How can a small helical protein grip a surface where greasy side chains lie among charged and polar ones? That is the problem posed by this mostly helical site on an Hpt domain-containing protein from Emcibacter. Covering nonpolar surface generally pays, but polar groups that lose their water need new partners.

The target sequence: MTIVDENCLEELAVYLGDQLHEVLEKYISDGDAYVARLRDSLLAGDFKGLADIAHPLKSTSQQIGAGSVAAIAREIEVNARRENDLDYAELIDRLPEQFEQVERFLRDYMARQGTASTSASWPGS

The starting minibinder, 81 residues long: MSERLRKEIREIRRAFRKIRERIENSDDGLSLLDWINIVLKGLREMLPSILKLLDDDEQDKVIEEARKQLRKVSEVFERKR

All structures and outcomes here are a structural model's predictions, plausible but untested by experiment. Mutations are always in the binder, and each variant is built on and compared with the reference, the best design so far.

## Variant 1

Leu32Phe + Leu40Glu + Arg67Asn alters both helices that face the target. In helix 2, Leu32 touches target Lys26, and Leu40 target Leu12 and Gln63. In helix 3, Arg67 hydrogen-bonds to the target's Val14 backbone. Does the variant hold on as well as before?

No, it is predicted to hold on less well. The model cannot place it reliably, leaving the cause open.

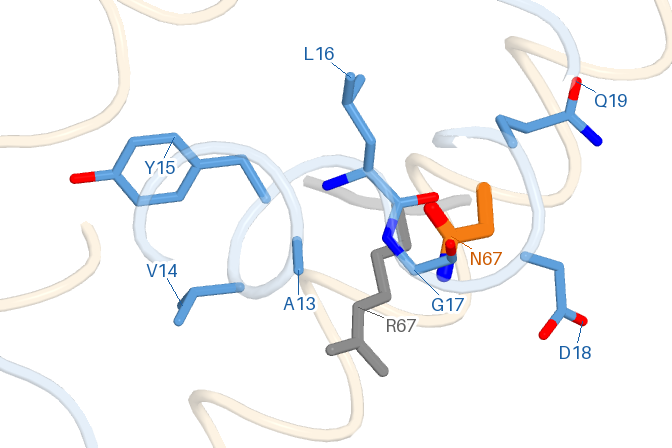
Arg67Asn near target Val14, Leu16 and Gly17, with the old side chain gray, the new one orange and target residues blue. The close-ups each come from a single predicted structure, whose polar contacts are dashed; the text goes by what most predictions agree on, which may be fewer bonds.

## Variant 2

Leu33Glu + Arg67Lys + Leu70Phe changes that arginine again, along with Leu33, which lies against target Tyr27, Asp30 and Tyr34, and Leu70, against target Leu16 and Gln19. Keep or toss?

Toss; predicted binding worsens, and no convincing complex emerges. Conserving the charge at position 67 is not enough in this combination.

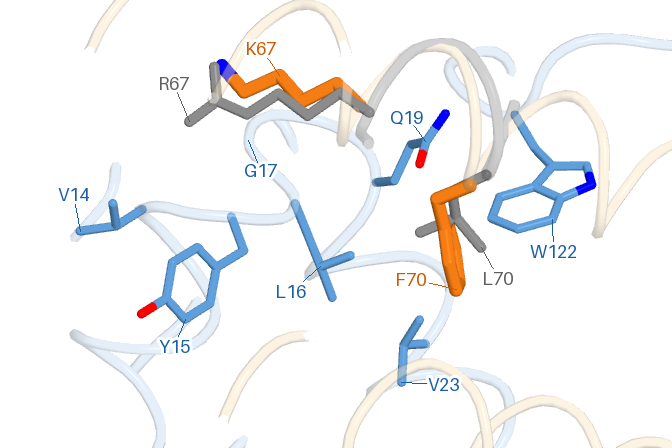
Arg67Lys + Leu70Phe beside target Val14, Leu16 and Gln19.

## Variant 3

Ile63Lys + Arg67Glu replaces two helix 3 residues, one grazing target Val14 and the other bonding to its backbone. Better, worse or a tie?

Worse, by prediction, with no dependable placement. Glutamate cannot donate a hydrogen bond as arginine does, and lysine may suit a valine neighbour poorly.

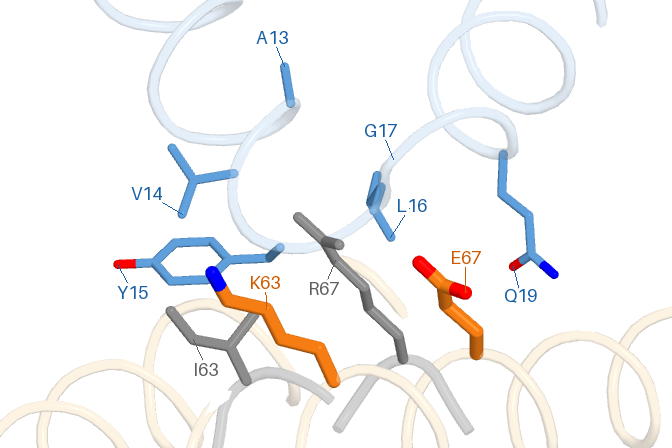
Ile63Lys + Arg67Glu beside target Val14, Tyr15 and Leu16.

## Variant 4

Leu40Lys + Leu47Tyr swaps the leucine on target Leu12 and Gln63 and the leucine on target Tyr15. Does binding go down?

Yes, computed binding drops, and the binder's position is uncertain. Charge beside a target leucine or extra bulk beside the tyrosine could be responsible.

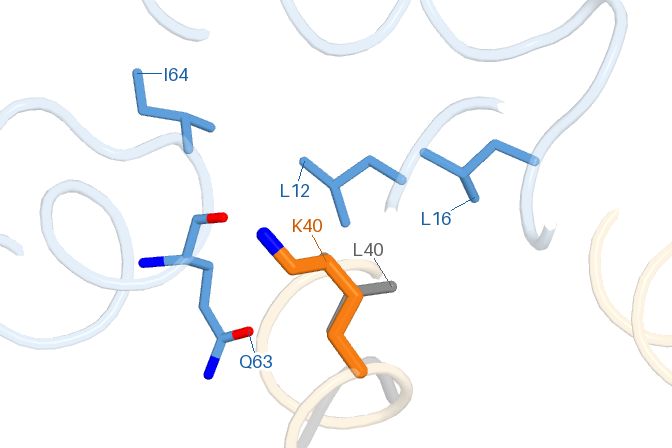
Leu40Lys, overlaid on the reference pose, with target Leu12, Leu16, Gln63 and Ile64.

## Variant 5

Leu32Asn + Leu47Ile + Arg71Lys changes residues resting on target Lys26, Tyr15 and Gln19, respectively. How does this alter recognition of the target?

Predicted recognition improves, and this becomes the reference. Asn32 still touches Lys26 and adds hydrogen bonds to target Ser29 and Asp30. Ile47 stays on Tyr15, while Lys71 only brushes Gln19. A small amide finding polar partners is the likeliest gain, although no mutation is tested alone.

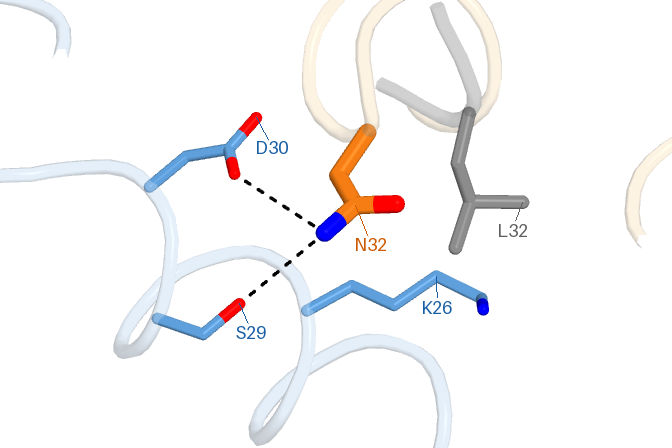
Leu32Asn with target Lys26, Ser29 and Asp30.

## Variant 6

Leu33Glu + Trp35Phe replaces a leucine now nestled among target Tyr27, Asp30, Tyr34, Leu57 and Thr60, and a tryptophan on target Val23 and Lys26. What's the verdict?

Unfavourable, with far weaker predicted binding and no trustworthy pose. Putting a carboxylate in a largely nonpolar pocket is probably costly, though this pair cannot separate that from the ring change.

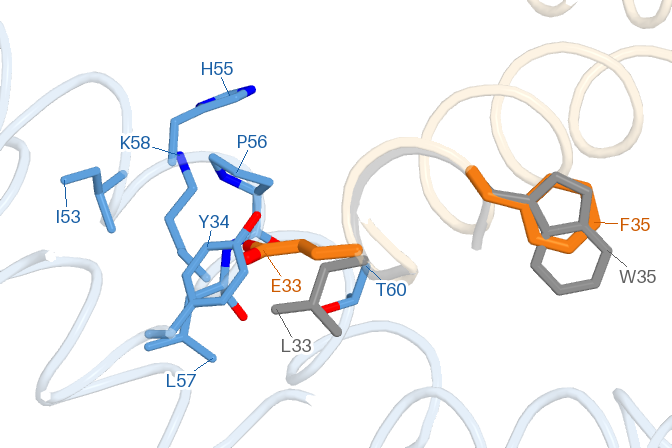
Leu33Glu + Trp35Phe, overlaid on the reference pose, with target Tyr34, Leu57 and Thr60.

## Variant 7

Ser31Arg + Leu33Phe + Leu40Phe + Leu43Arg enlarges four residues: a loop serine hydrogen-bonded to target Tyr34, the pocket leucine, and the leucines on target Leu12 and Leu16. Does the binder keep its hold?

No, its modelled hold is far weaker. Without a reliable complex to inspect, crowding and misplaced charge remain guesses.

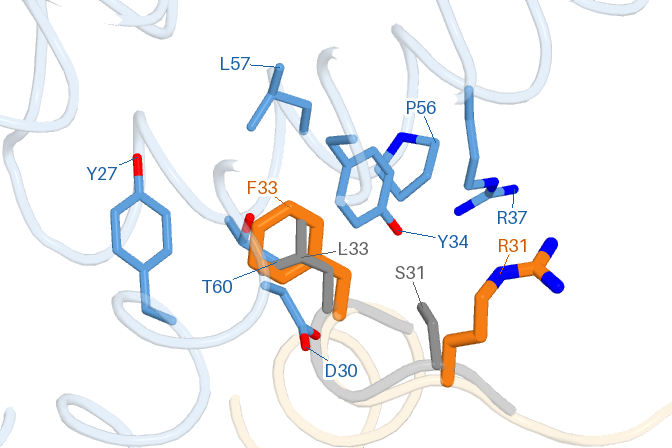
Ser31Arg + Leu33Phe near target Tyr27, Asp30 and Tyr34.

## Variant 8

Consider Ile36Val + Lys41Asn + Arg67Gln + Glu78Asn. Ile36 sits among target Val23, Lys26, Tyr27 and Thr60, and Lys41 grazes target Gln63. Arg67 bonds to the target's Val14 backbone, while Glu78 forms a salt bridge with target Lys26 but lies near target Glu22. Keep or toss?

Keep; predicted binding improves, and all four enter the reference. Val36 retains most of isoleucine's contacts, Asn41 hydrogen-bonds to target Ser59 and Gln63, and Gln67 preserves the backbone bond. Asn78 gives up the salt bridge but also the repulsion from Glu22. Neutral amides may suit this mixed surface, though the credit cannot be divided.

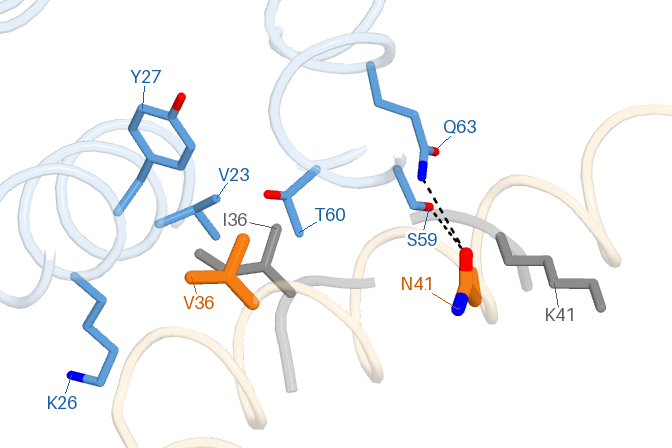
Ile36Val + Lys41Asn with target Val23, Ser59, Thr60 and Gln63.

## Variant 9

Trp35Phe + Arg81Asn shrinks a ring spanning target Glu22, Val23 and Lys26 and replaces the terminal arginine, which has no stable target contact. Is it better, worse or tied?

Better in the model, making it the reference. Phe35 touches only Lys26, Asn81 stays free, and binder Asn78 gains a hydrogen bond to Lys26. The smaller ring may leave that lysine room to find a partner, but the terminal change could also contribute.

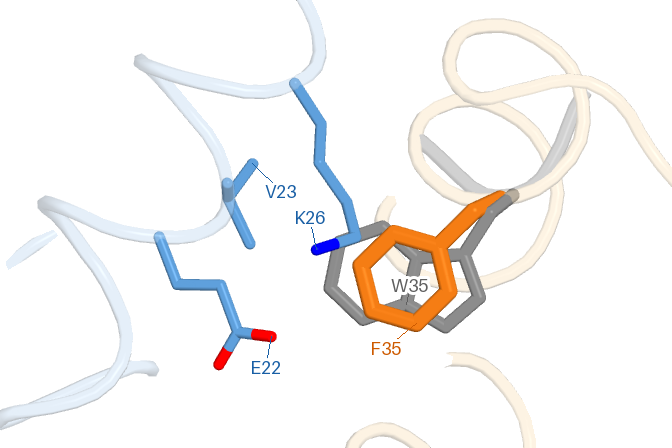
Trp35Phe with target Glu22, Val23 and Lys26.

## Variant 10

Leu40Ser + Leu43Met exchanges two helix 2 leucines that together cover target Leu12, Tyr15, Leu16 and Gln63. Does binding fall?

Yes, predicted binding drops steeply. Ser40 keeps Gln63 but loses Leu12, and Met43 keeps Tyr15 but loses Leu16. Losing contact with those target leucines probably sacrifices valuable hydrophobic burial.

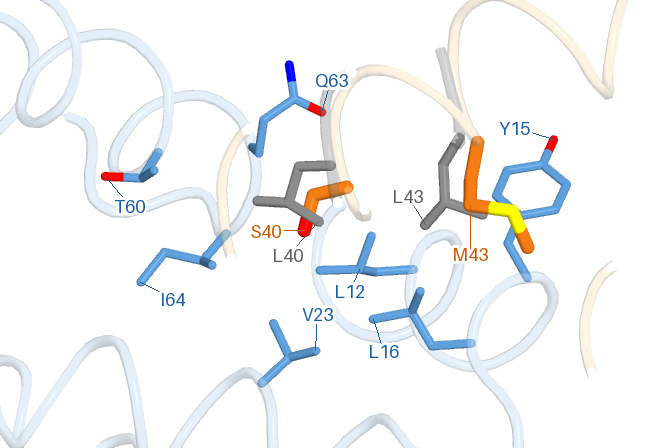
Leu40Ser + Leu43Met with target Leu12, Tyr15, Leu16 and Gln63.

## Variant 11

Val62Ala trims a helix 3 residue that makes no lasting contact with the target. What happens to recognition?

Computed recognition improves, and the mutation joins the reference. Ala62 makes no lasting contact either, so the interface does not explain the gain. Alanine's greater preference for helices is one possibility.

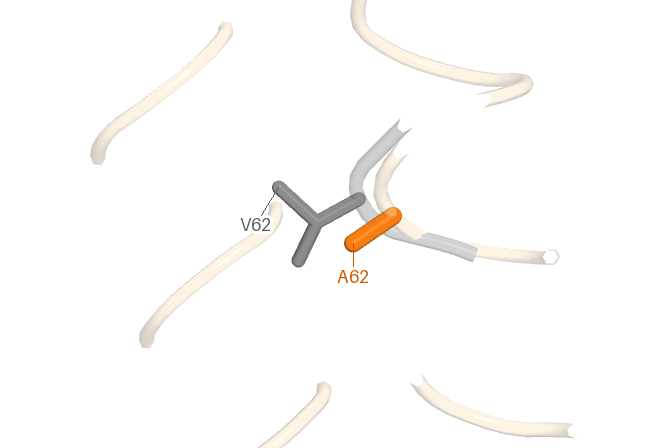
Val62Ala, with no target residue near enough to draw.

## Variant 12

Leu40Phe + Leu70Phe + Lys71Tyr + Asn78Pro puts rings at positions facing target Leu12, Leu16 and Gln19, and replaces an asparagine hydrogen-bonded to target Glu22 and Lys26. What's the verdict?

Strongly unfavourable: expected binding is much weaker, with no settled placement. The rings may not fit, and proline, lacking a backbone NH, may distort helix 3.

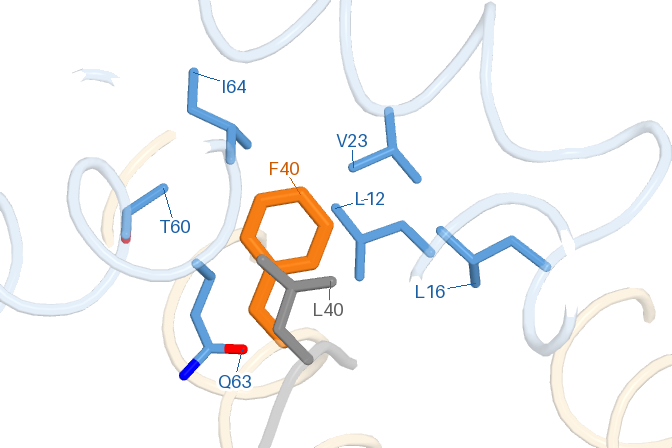
Leu40Phe among target Leu12, Leu16, Val23 and Gln63.

## Variant 13

In Leu33Glu + Asn37Val + Leu70Ala, the pocket leucine goes, as do an asparagine bonded to target Ser59 and a leucine on target Leu16 and Gln19. Does the variant hold on equally well?

No, it is predicted to hold far less well. Glu33 forms a salt bridge with target Arg37 but leaves target Tyr27, Pro56, Leu57 and Thr60. Val37 lacks the Ser59 bond, and Ala70 loses Gln19. Any of these losses could matter.

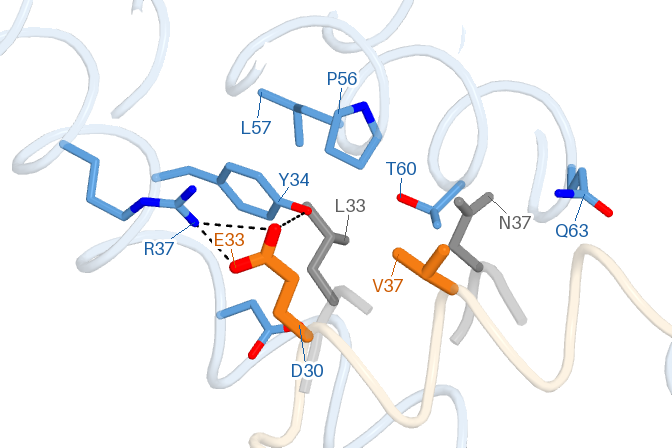
Leu33Glu + Asn37Val with target Tyr34, Arg37, Pro56 and Thr60.

## Variant 14

Leu33Glu + Arg44Lys pairs the same pocket mutation with a conservative swap at a residue that just skims target Gln63. Keep or toss?

Toss; modelled binding worsens greatly. Lys44 skims Gln63 too, while Glu33 again trades pocket contacts for target Arg37, and binder Asn32 loses target Asp30. Suspicion falls on the glutamate.

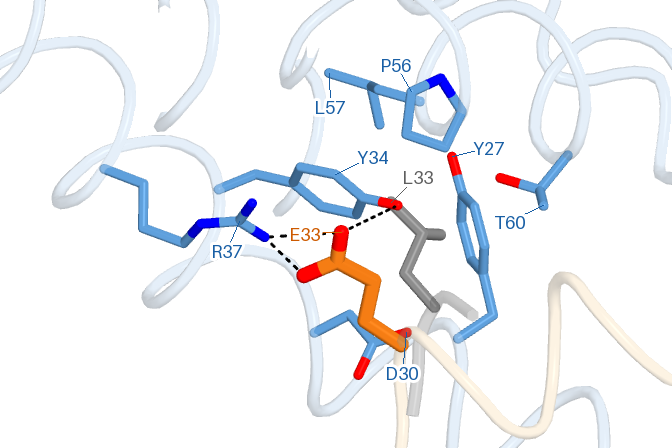
Leu33Glu with target Tyr27, Asp30, Tyr34 and Arg37.

## Variant 15

Val76Thr introduces a hydroxyl at a helix 3 position with no persistent target partner. Better, worse or a tie?

A predicted tie, roughly, so the reference stands. Thr76 also has no partner, and its similar shape probably disturbs little.

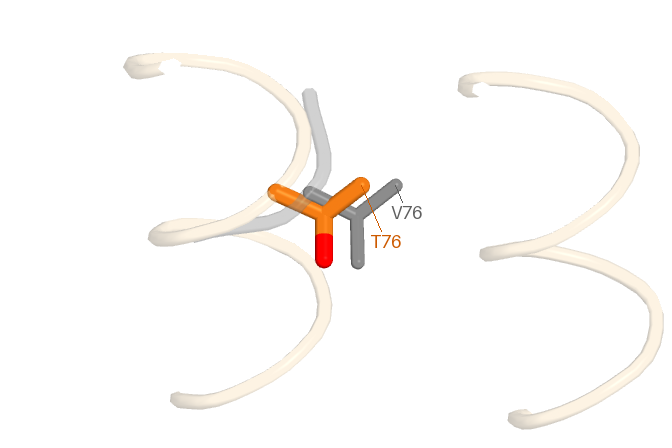
Val76Thr, with no target residue close enough to show.

## Variant 16

Gly29Pro + Phe77Val changes a loop glycine without regular target contacts and a helix 3 ring lying against target Lys26. Does binding go down?

Yes, it is predicted to plunge. Val77 no longer reaches the target, binder Asn78 loses its bond to Lys26, and binder Leu70 leaves target Leu16. The ring may help position the lysine, or proline may strain the loop before helix 2.

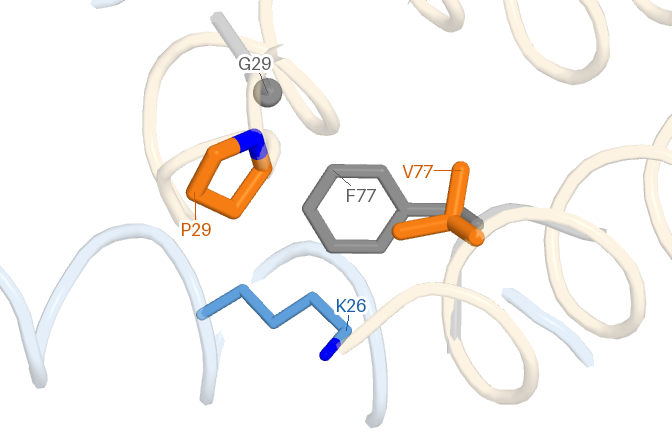
Gly29Pro + Phe77Val with target Lys26.

## Variant 17

Leu33Glu + Arg44Lys + Ser74Val revisits the pocket leucine and the arginine near target Gln63, and removes a hydroxyl bonded to target Glu22. How does recognition change?

Predicted recognition worsens sharply. Val74 rests on target Gln19 and Glu22 without the hydrogen bond, and Glu33 again pairs with target Arg37. Valine's packing apparently cannot offset the vacated pocket.

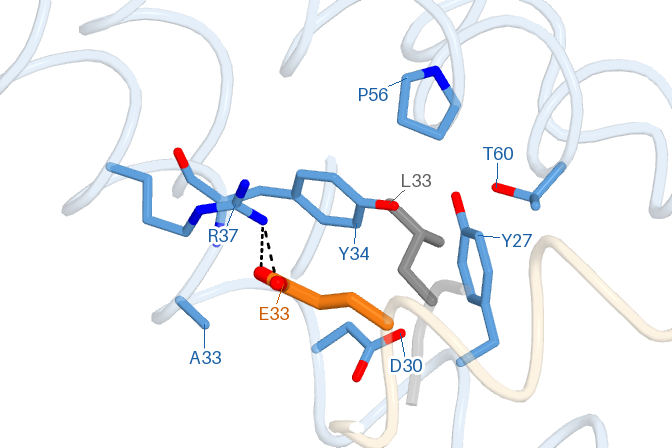
Leu33Glu near target Asp30, Tyr34 and Arg37.

## Variant 18

Leu33Glu alone replaces the leucine enclosed by target Tyr27, Tyr34, Pro56, Leu57 and Thr60. What's the verdict?

Unfavourable, with far weaker computed binding. Of those neighbours Glu33 keeps only Tyr34, turning instead to target Asp30 and Arg37, while binder Asn32 and Asn37 lose hydrogen bonds. This mutation is therefore enough for a large predicted loss, probably because a salt bridge cannot repay the lost burial and disturbed neighbours.

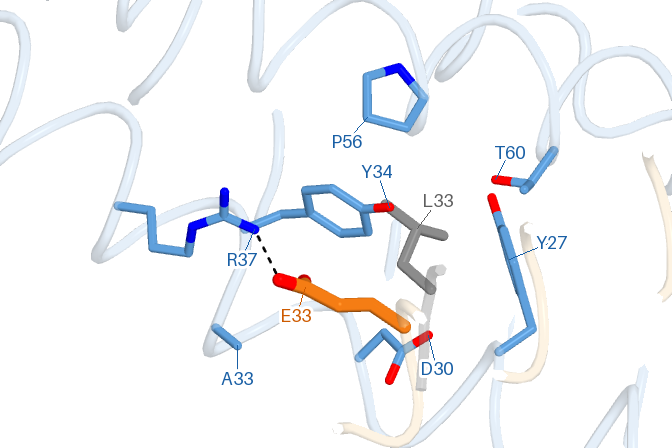
Leu33Glu with target Tyr27, Tyr34, Arg37 and Thr60.

## What the predictions favor

The best design overall is variant 11, which carries Leu32Asn + Trp35Phe + Ile36Val + Lys41Asn + Leu47Ile + Val62Ala + Arg67Gln + Arg71Lys + Glu78Asn + Arg81Asn. It is predicted to bind far better than the start, with a confidently modelled interface.

Its sequence: MSERLRKEIREIRRAFRKIRERIENSDDGLSNLDFVNIVLNGLREMIPSILKLLDDDEQDKAIEEAQKQLKKVSEVFNRKN

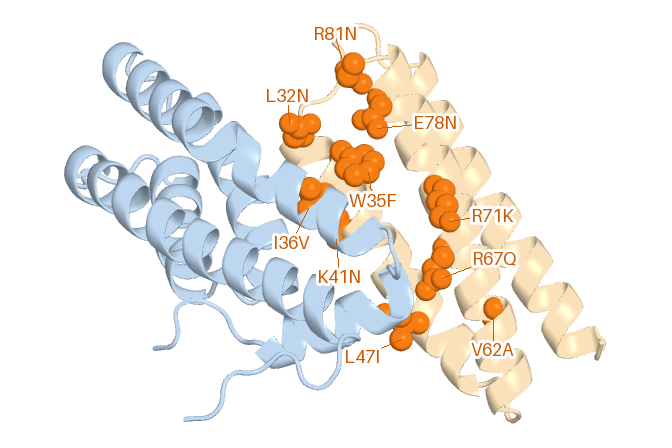
The whole final complex, with the target pale blue, the binder pale orange and side chains that differ from the start as orange spheres.

The predictions favor an aliphatic stripe along binder helix 2: Leu33 in the pocket by target Tyr27 and Tyr34, Val36 against target Val23 and Thr60, and Leu40, Leu43 and Ile47 over target Leu12, Tyr15 and Leu16. Binder Ile63 and Leu70 extend this cover from helix 3, while the rings of Phe35 and Phe77 meet target Lys26.

Around that core, they favor neutral hydrogen-bonding residues: Asn32 for target Ser29 and Asp30, Asn37 and Asn41 for target Ser59 and Gln63, Gln67 for the target's Val14 backbone, and Ser74 and Asn78 for the target's Glu22 and Lys26 patch. Away from the interface, alanine is preferred to valine at binder position 62.

The clearest thing to avoid is glutamate at binder position 33. On weaker evidence, since they appear only in combinations, the predictions also discourage charged, small polar or aromatic residues at 40, replacing Leu43, Leu70 or Phe77, and proline at 29 or 78.